The starting design is an antibody Fv of 235 residues, paired with a DUF559 domain-containing protein from Bacillota (the sequence may cover just one domain). The prediction does not settle on how the Fv sits on this target. All structures and effects described here are computed, and none has been confirmed by experiment.

Target sequence: MYATNQAKQNAKNLRKNLTPEEKHLWYDYLQSYQLKFYKQRPFMNYILDFYCHQAKLAIEIDGAQHYETENRAYDEARTAELAKLGVCVLRFTNGDIKRKFAEVCAYIDMQVKEKLQKGK

Starting design: VH: QVQLVESGPALVKPTQTLTLTCSFSGFSLSEIPALDSWIRQPPGKALEWLALIAYNDFKAYSSSLKTRLTISKDTSKSQVVLTMTNMDPVDTATYYCARKEPRPDEPGSYFNLWGRGTLVTVSS VL: QPVLTQPPSASGTPGQRVTISCSGSSSNLEDDDASWYQQVPGTAPKLLIYGDDERPSGVPDRFSGSKSATSASLAISGLQSEDEADYYCAARDDNVPPGLVFGGGTKLTVL

This is the structural model for those sequences.
């Protein structure tokens, strides 16, 4: 995993302060998933909310933030940079985690399995 | 109201295969992203985790016992089943089924539902 | 040696505060939360603390948990005779299959 020293330190701090929705997804699904996920994983100068290296799949949970075009442009550039390295990014809202949890888990499982199938 | 009930109690002879069933009420095993485990406790001794099965059929086993254990689920009966081969008197214990049922406002690594336990005695 | 180490026994008198330790390592308690279970003799374990320091509904606030580095602690304040039980810590460990690893248990005697 390629990460700057500052990204490594920032990820260490974030791993101790998960949001309620991040805790829900981590403890109730990802932590015991059959492939290893990392929480708050440093990657280059980014921090991924959750990351499965074997599937090259990142999961991001967006807060109730209302940043306009600038926030969207940053997210799109980040996704494009990760895609160049073969990393797929799945994005969910806090509402998805709270109200559609079973569907989120099933979707993650499907995407992991598709990534593993294609990487054969 | 959620209940887990283990089959038994059981008296098993050495070398026989033990089959334990955990029956669930009020849940479908295929629709809730839960983890179901078997845990045992020899008389006067500590809890020992044995195996788990996830709702997506992922399975894991205690490293020291994995050649003797098989966990499965029978969704038509709302049951999780453990088999353990080649039973020995040292396997005499109370066996519990336990579940990690997801609760959005109570995150963490834990088992929040436990069966009452079933005594398995292995003797000739 | 258990992955999580607890003292085998503890004691106190009614009204006192008692603490029970749980020693782990960087592969478990450092990055993963502790949970605690109370087992009254002859009964199944019952979840007492989750997420290092949270209480499920129905657990009295005289039970509290904490964690620092690779060590977790259960404290019982205002000790009562009904608190006499076995207490187990548990955590996930990165080096073993993805179940919970239990400590060896602590027998609490209320004098």
């Amino acid at each position: 995993m390629y990460a700057t020293n500052q990204a490594k330190q920032n990820a260490k701090n974030l791993r101790k302060n998960l949001t309620p929705e991040e805790k829900h997804l981590w403890y109730d699904y990802l932590q015991s998933y059959q492939l290893k996920f990392y929480k708050q994983r440093p990657f280059m100068n980014y921090i991924l909310d959750f990351y499965c290296h074997q599937a090259k799949l990142a999961i991001e949970i967006d807060g109730a933030q209302h940043y306009e075009t600038e926030n969207r442009a940053y997210d799109e550039a980040r996704t494009a940079e990760l895609a160049k390295l073969g990393v797929c990014v799945l994005r969910f809202t806090n509402g998805d985690i709270k109200r559609k949890f079973a569907e989120v888990c099933a979707y993650i499982d499907m995407q992991v399995k598709e990534k593993l199938q294609k990487g054969k | 109201q959620v209940q887990l009930v283990e089959s038994g109690p059981a008296l098993v002879k050495p070398t026989q295969t033990l089959t334990l069933t955990c029956s669930f009420s009020g849940f479908s095993l295929s629709e809730i992203p839960a983890l179901d485990s078997w845990i045992r406790q020899p008389p006067g001794k500590a809890l020992e985790w044995l195996a788990l099965i996830a709702y997506n059929d992922f399975k894991a086993y205690s490293s020291s016992l994995k050649t003797r254990l098989t966990i499965s689920k029978d969704t038509s009966k709302s049951q999780v089943v453990l088999t353990m081969t080649n039973m020995d008197p040292v396997d005499t214990a109370t066996y519990y089924c336990a579940r990690k049922e997801p609760r959005p406002d109570e995150p963490g690594s834990y088992f929040n539902l436990w069966g009452r336990g079933t005594l398995v005695t292995v003797s000739s | 040696q258990p992955v999580l180490t607890q003292p085998p026994s503890a004691s106190g008198t009614p009204g006192q505060r008692v603490t029970i330790s749980c020693s782990g390592s960087s592969s478990n308690l450092e990055d993963d939360d502790a949970s605690w279970y109370q087992q009254v003799p002859g009964t199944a374990p019952k979840l007492l603390i989750y997420g290092d320091d949270e209480r499920p509904s129905g657990v009295p606030d005289r039970f509290s948990g904490s964690k620092s580095a690779t060590s977790a602690s259960l404290a019982i304040s205002g000790l009562q005779s009904e608190d006499e039980a076995d207490y187990y810590c548990a955590a996930r460990d990165d080096n073993v299959p993805p179940g919970l690893v239990f400590g060896g248990g602590t027998k609490l005697t209320v004098l």

Binder residues carry the prefix H: for the heavy chain or L: for the light chain, and target residues carry none. Numbering is sequential along each chain.

## Trial 1: H:K100H/H:P102N

According to the structural model, H:K100H/H:P102N decreases binding to the target. In CDR-H3, a long, positive lysine becomes a shorter, mostly neutral histidine, and a rigid proline becomes a more flexible, polar asparagine. Neither design is placed reliably, so contacts cannot explain the decline. The start remains the working design, the best so far and the base for the next change.

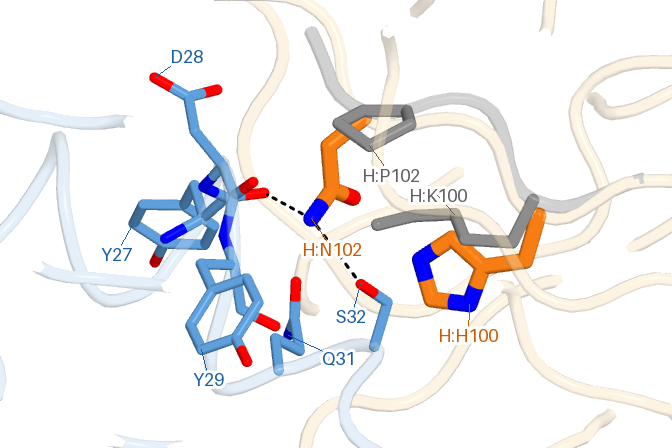
H:K100H/H:P102N near target Y27, D28 and S32, with the old binder laid onto the new pose, old side chains in gray, new ones in orange and target residues in blue. Each close-up shows one of several predicted models, with close polar atoms joined by dashes; the text goes by what most predictions agree on, which may be fewer bonds.

## Trial 2: H:N56K/H:P102Y

With H:N56K/H:P102Y, predicted binding deteriorates versus the working design. The pair adds a positive charge to CDR-H2 and a bulky aromatic ring to CDR-H3. The placement stays uncertain, the two effects cannot be separated, and both changes are dropped.

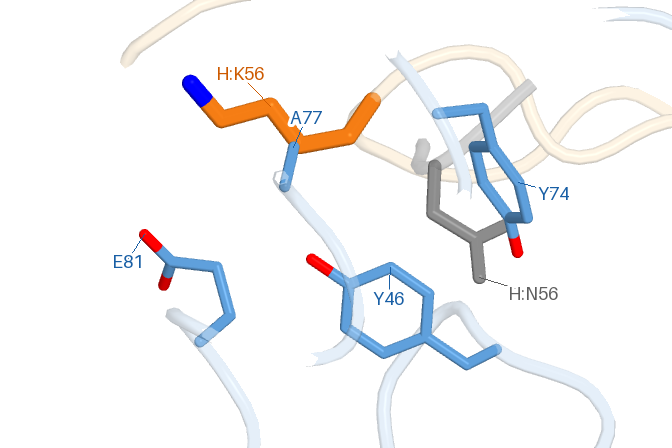
H:N56K near target Y46, Y74, A77 and E81, with the old binder laid onto the new pose.

## Trial 3: L:D31G

L:D31G is predicted to give a poorer binder than the working design. Glycine removes an acidic side chain from CDR-L1 and frees the backbone. There are no dependable contacts to compare, and the change is set aside.

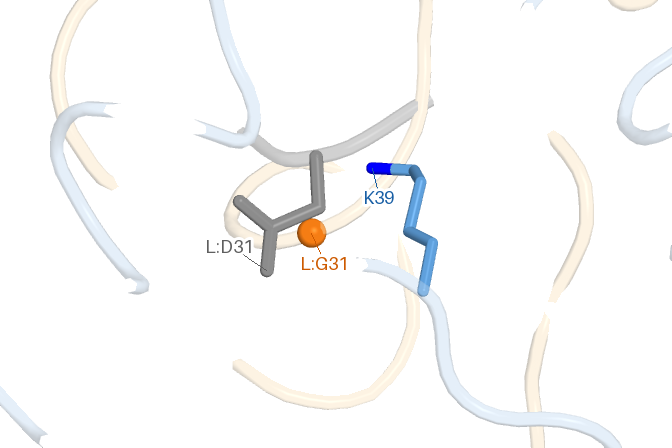
L:D31G beside target K39.

## Trial 4: H:R103Y/L:D31L

The computed interface for H:R103Y/L:D31L is worse than that of the working design. An arginine in CDR-H3 and an aspartate in CDR-L1 give way to uncharged, more hydrophobic residues. The Fv still finds no definite position, and neither change is kept.

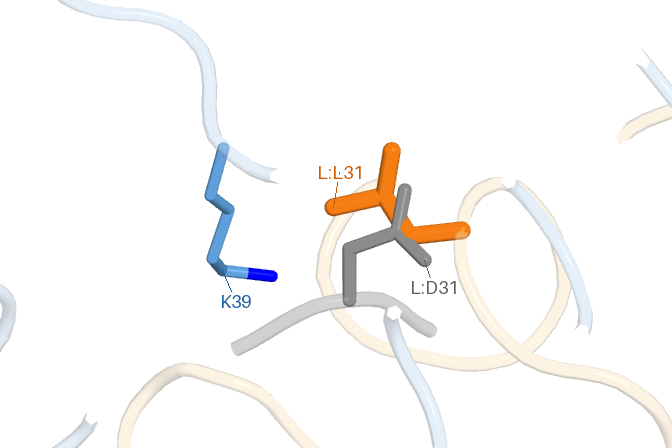
L:D31L beside target K39.

## Trial 5: H:L35G/H:F58K

Against the working design, H:L35G/H:F58K is predicted to make the Fv a poorer binder. CDR-H1 loses a leucine side chain, and CDR-H2 trades an aromatic ring for a positive charge. Losing nonpolar surface may matter, but no reliable structure supports that inference. The pair is discarded.

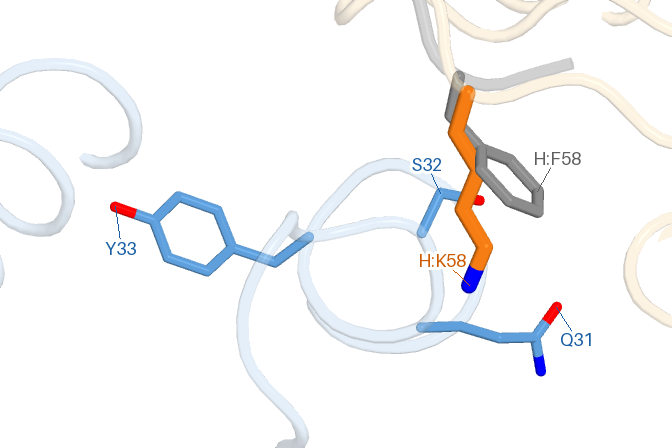
H:F58K near target Q31, S32 and Y33, with the old binder laid onto the new pose.

## Trial 6: H:S109L/L:D94Y

In the structural model, H:S109L/L:D94Y weakens binding to the target. Small polar residues in CDR-H3 and CDR-L3 become larger and more hydrophobic, and the light chain loses a negative charge. The binding geometry remains unresolved, leaving the cause open, and the working design stands.

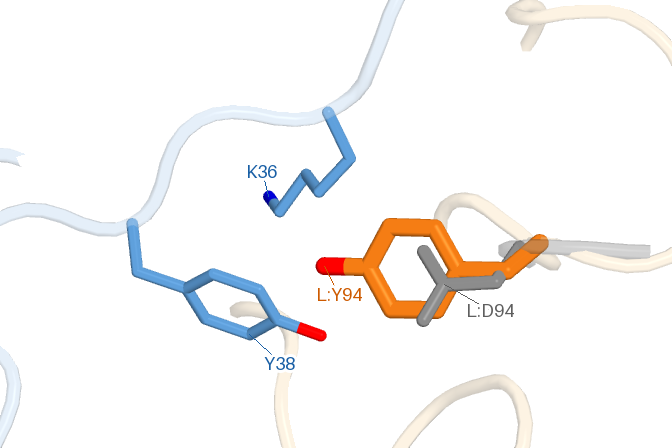
L:D94Y near target K36 and Y38, with the old binder laid onto the new pose.

## Trial 7: H:F58D

With H:F58D, modelled binding falls below that of the working design. A short carboxylate replaces the phenyl ring in CDR-H2, again without a settled placement. The result suggests that this position prefers a ring to a negative charge, and the change is dropped.

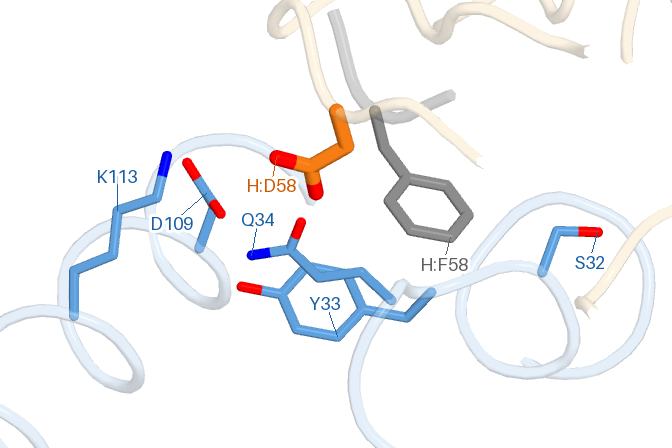
H:F58D near target Q34, D109 and K113.

## Trial 8: H:F58Y

H:F58Y is expected to give a better binder than the working design. Where the phenylalanine has no assignable contacts, the tyrosine rests against Q34 in a target loop, and the Fv now adopts a defined position. Tyrosine keeps the ring that the lysine and aspartate variants lack, and its hydroxyl plausibly suits the polar surroundings of a glutamine, although no hydrogen bond is seen. H:F58Y enters the working design.

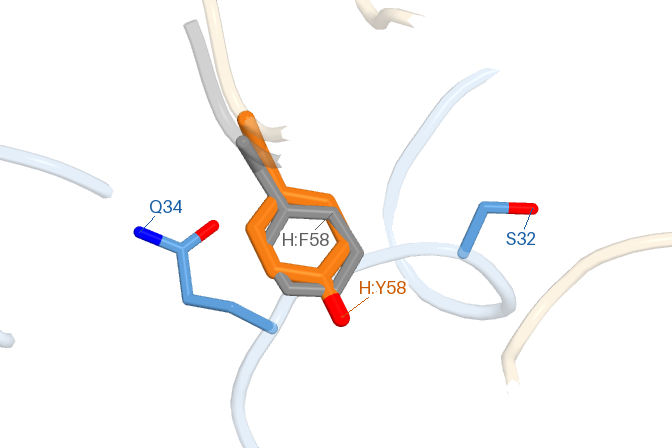
H:F58Y beside target S32 and Q34.

## Trial 9: H:L35I

The predicted interface for H:L35I is far worse than that of the working design. H:L35 in CDR-H1 lies against target S32, whereas the isoleucine variant can no longer be placed reliably. Isoleucine is the same size but branches closer to the backbone, which may disturb the loop or its local packing. Leucine stays.

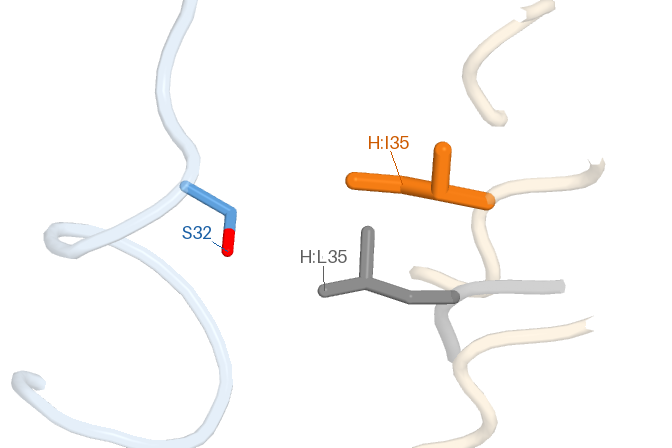
H:L35I beside target S32.

## Trial 10: H:E106L

Against the working design, H:E106L is predicted to make the Fv a far better binder. Neither glutamate nor leucine at this CDR-H3 position holds a persistent contact with the target, but the Fv shifts. H:Y55 gains a hydrogen bond to Y29, H:N56 gains one to Q34, and H:K100 settles against S32. In exchange, H:L35 leaves S32, L:D32 loses its hydrogen bond to Q31, and L:D33 loses its packing against Y27.

The benefit therefore appears indirect. Removing the charge or adding a nonpolar side chain may reshape CDR-H3 and let CDR-H2 engage more fully. H:E106L is carried forward with H:F58Y.

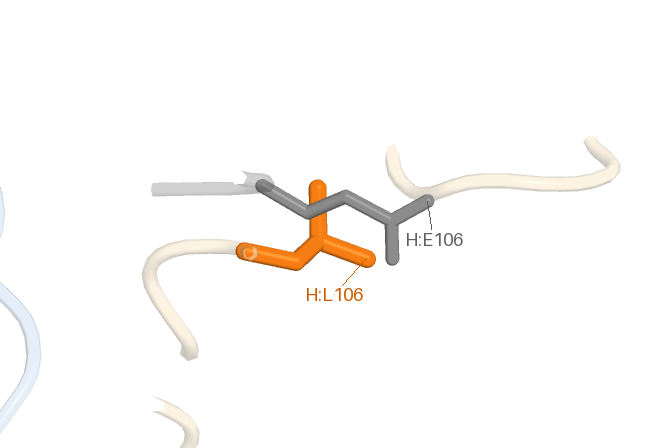
H:E106L, with no target residue near enough to be drawn.

## Trial 11: H:K100R/L:P98V

According to the structural model, H:K100R/L:P98V sharply decreases binding. In the working design, H:K100 of CDR-H3 hydrogen-bonds to the backbone of Y27 and D28 and lies against S32, while L:P98 of CDR-L3 only grazes Y33 and Q34. The variant has no dependable placement. Arginine keeps the charge, but its broad, flat end may not fit where lysine's compact amine meets the helix. Losing the proline could also alter CDR-L3, so neither change can be blamed alone. Both are dropped.

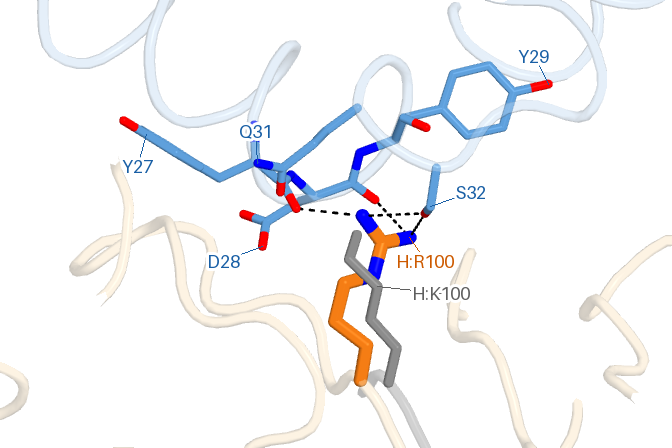
H:K100R near target Y27, D28 and S32.

## Trial 12: H:P33K

With H:P33K, predicted binding deteriorates steeply versus the working design. H:P33 in CDR-H1 nestles against Y29, F101 and C105, a largely nonpolar patch on the target's helices. With lysine, the Fv loses its defined position, probably because a long, charged side chain is costly to bury there and lacks proline's rigidity. Proline is retained.

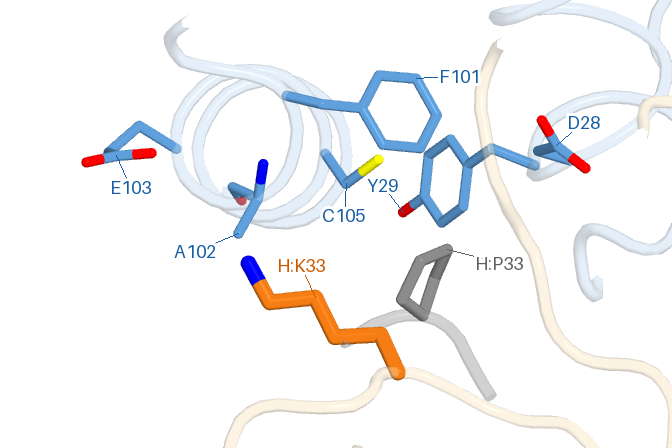
H:P33K near target Y29, F101 and C105, with the variant laid onto the earlier design's pose.

## Trial 13: L:D31Y

L:D31Y is modelled as a poorer binder than the working design. In CDR-L1, the tyrosine leans on target Y38, as the aspartate does, so the larger ring finds no new partner. Elsewhere, L:P98 gains packing against Q34 and H:P33 loses it against C105. That loss at the nonpolar patch may contribute, but the contacts give no clear cause. The change is not kept.

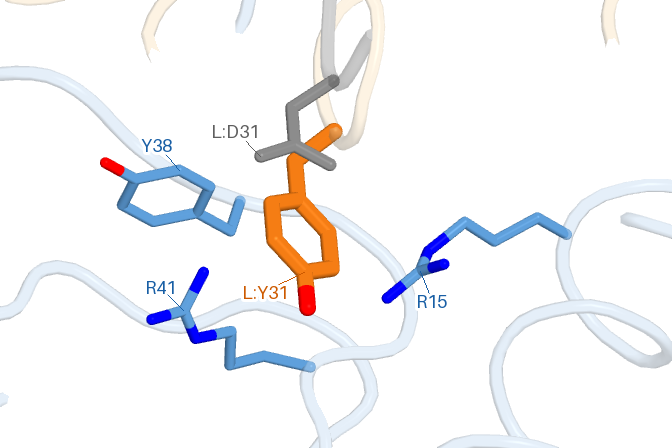
L:D31Y near target R15, Y38 and R41.

## Trial 14: H:A60S/L:D31G

The computed interface for H:A60S/L:D31G is better than that of the working design. Position H:60 in CDR-H2 makes no lasting target contact as either alanine or serine. L:G31 gives up the aspartate's contact with Y38 and only brushes K36. Meanwhile, L:P98 comes to rest against S32, and L:D94 loses its packing against K36.

Glycine may let CDR-L1 adjust to the target loop. Yet L:D31G alone is unfavorable in the starting design, so the gain could reflect the serine, the altered heavy-chain background, or both. The two changes join the working design.

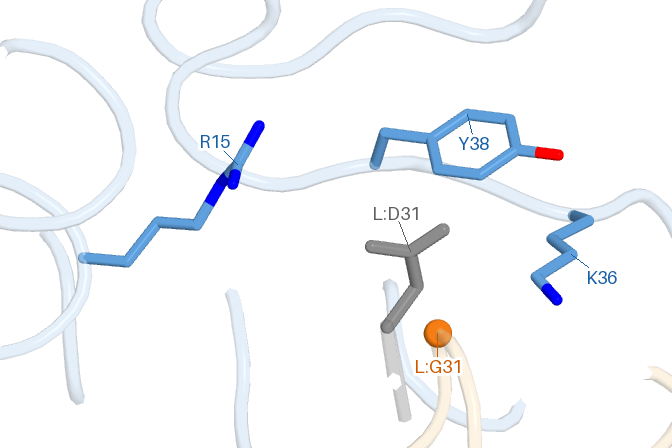
L:D31G near target R15, K36 and Y38.

## Trial 15: L:R92N

Against the working design, L:R92N is predicted to leave a far poorer binder. L:R92 in CDR-L3 hydrogen-bonds to the backbone of Q31 and Y33 and lies along K36. With asparagine, the placement becomes uncertain. Asparagine can also donate hydrogen bonds, but it is uncharged and probably too short to reach the same backbone groups. Arginine stays.

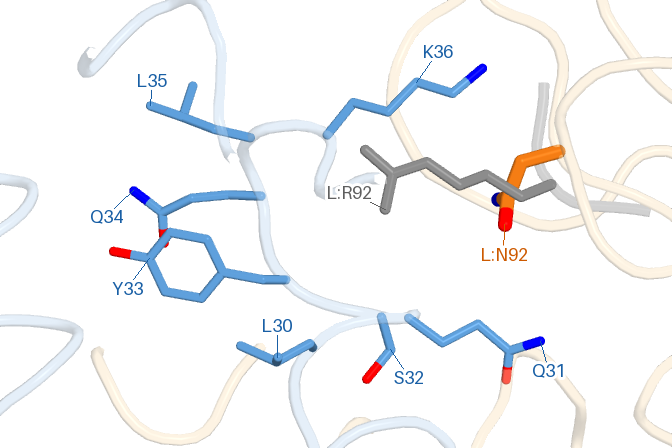
L:R92N near target Q31, Y33 and K36, with the variant laid onto the earlier design's pose.

## The resulting design

The best design overall comes from trial 14 and carries H:F58Y/H:A60S/H:E106L/L:D31G. Its predicted binding is far better than that of the start, and its interface is modelled with confidence.

Final design: VH: QVQLVESGPALVKPTQTLTLTCSFSGFSLSEIPALDSWIRQPPGKALEWLALIAYNDYKSYSSSLKTRLTISKDTSKSQVVLTMTNMDPVDTATYYCARKEPRPDLPGSYFNLWGRGTLVTVSS VL: QPVLTQPPSASGTPGQRVTISCSGSSSNLEGDDASWYQQVPGTAPKLLIYGDDERPSGVPDRFSGSKSATSASLAISGLQSEDEADYYCAARDDNVPPGLVFGGGTKLTVL

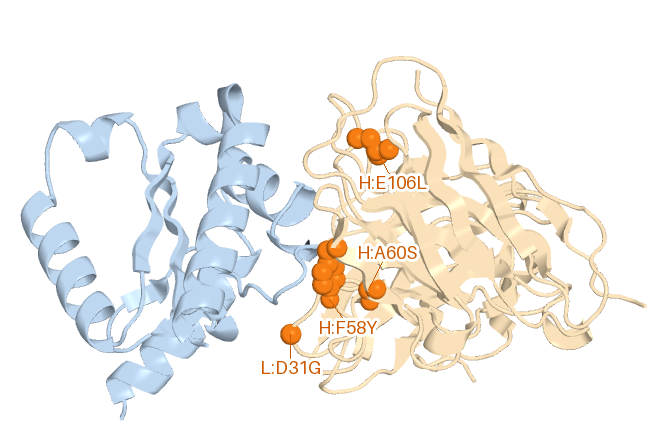
The whole final complex, with the target in pale blue, the binder in pale orange and the side chains that differ from the start as orange spheres.

## What the target wants from a binder

At the center of the site, the predictions favor long, positive hydrogen-bond donors that reach the target's backbone: H:K100 at Y27 and D28, and L:R92 at Q31 and Y33. Around them, H:P102 and the backbone of H:G108 meet D28, H:Y110 covers Q31 and S32, and L:P98 touches S32.

On one flank, they favor nonpolar residues, with H:P33 against Y29, F101 and C105, and H:I32 against A102. CDR-H2 supplies neutral polar and aromatic groups: H:Y55 hydrogen-bonds to Y29, H:N56 bonds to Q34 and D109, and H:Y58 lies against Q34.

On the other flank, acidic residues meet the target's lysines. The modelled salt bridges link L:D32 and L:D94 to K36, L:D33 to K39, and L:E54 to K23, though no trial tests them in isolation. L:D33 also hydrogen-bonds to W26 and Q31, and the framework residue L:Y50 rests on Y27. Away from direct contact, leucine is strongly favored over glutamate at H:106.

The predictions disfavor lysine at H:33, isoleucine at H:35, a charged residue in place of the ring at H:58, tyrosine at L:31 and the shorter asparagine at L:92. Replacing H:K100 also looks risky, although that evidence comes only from paired changes.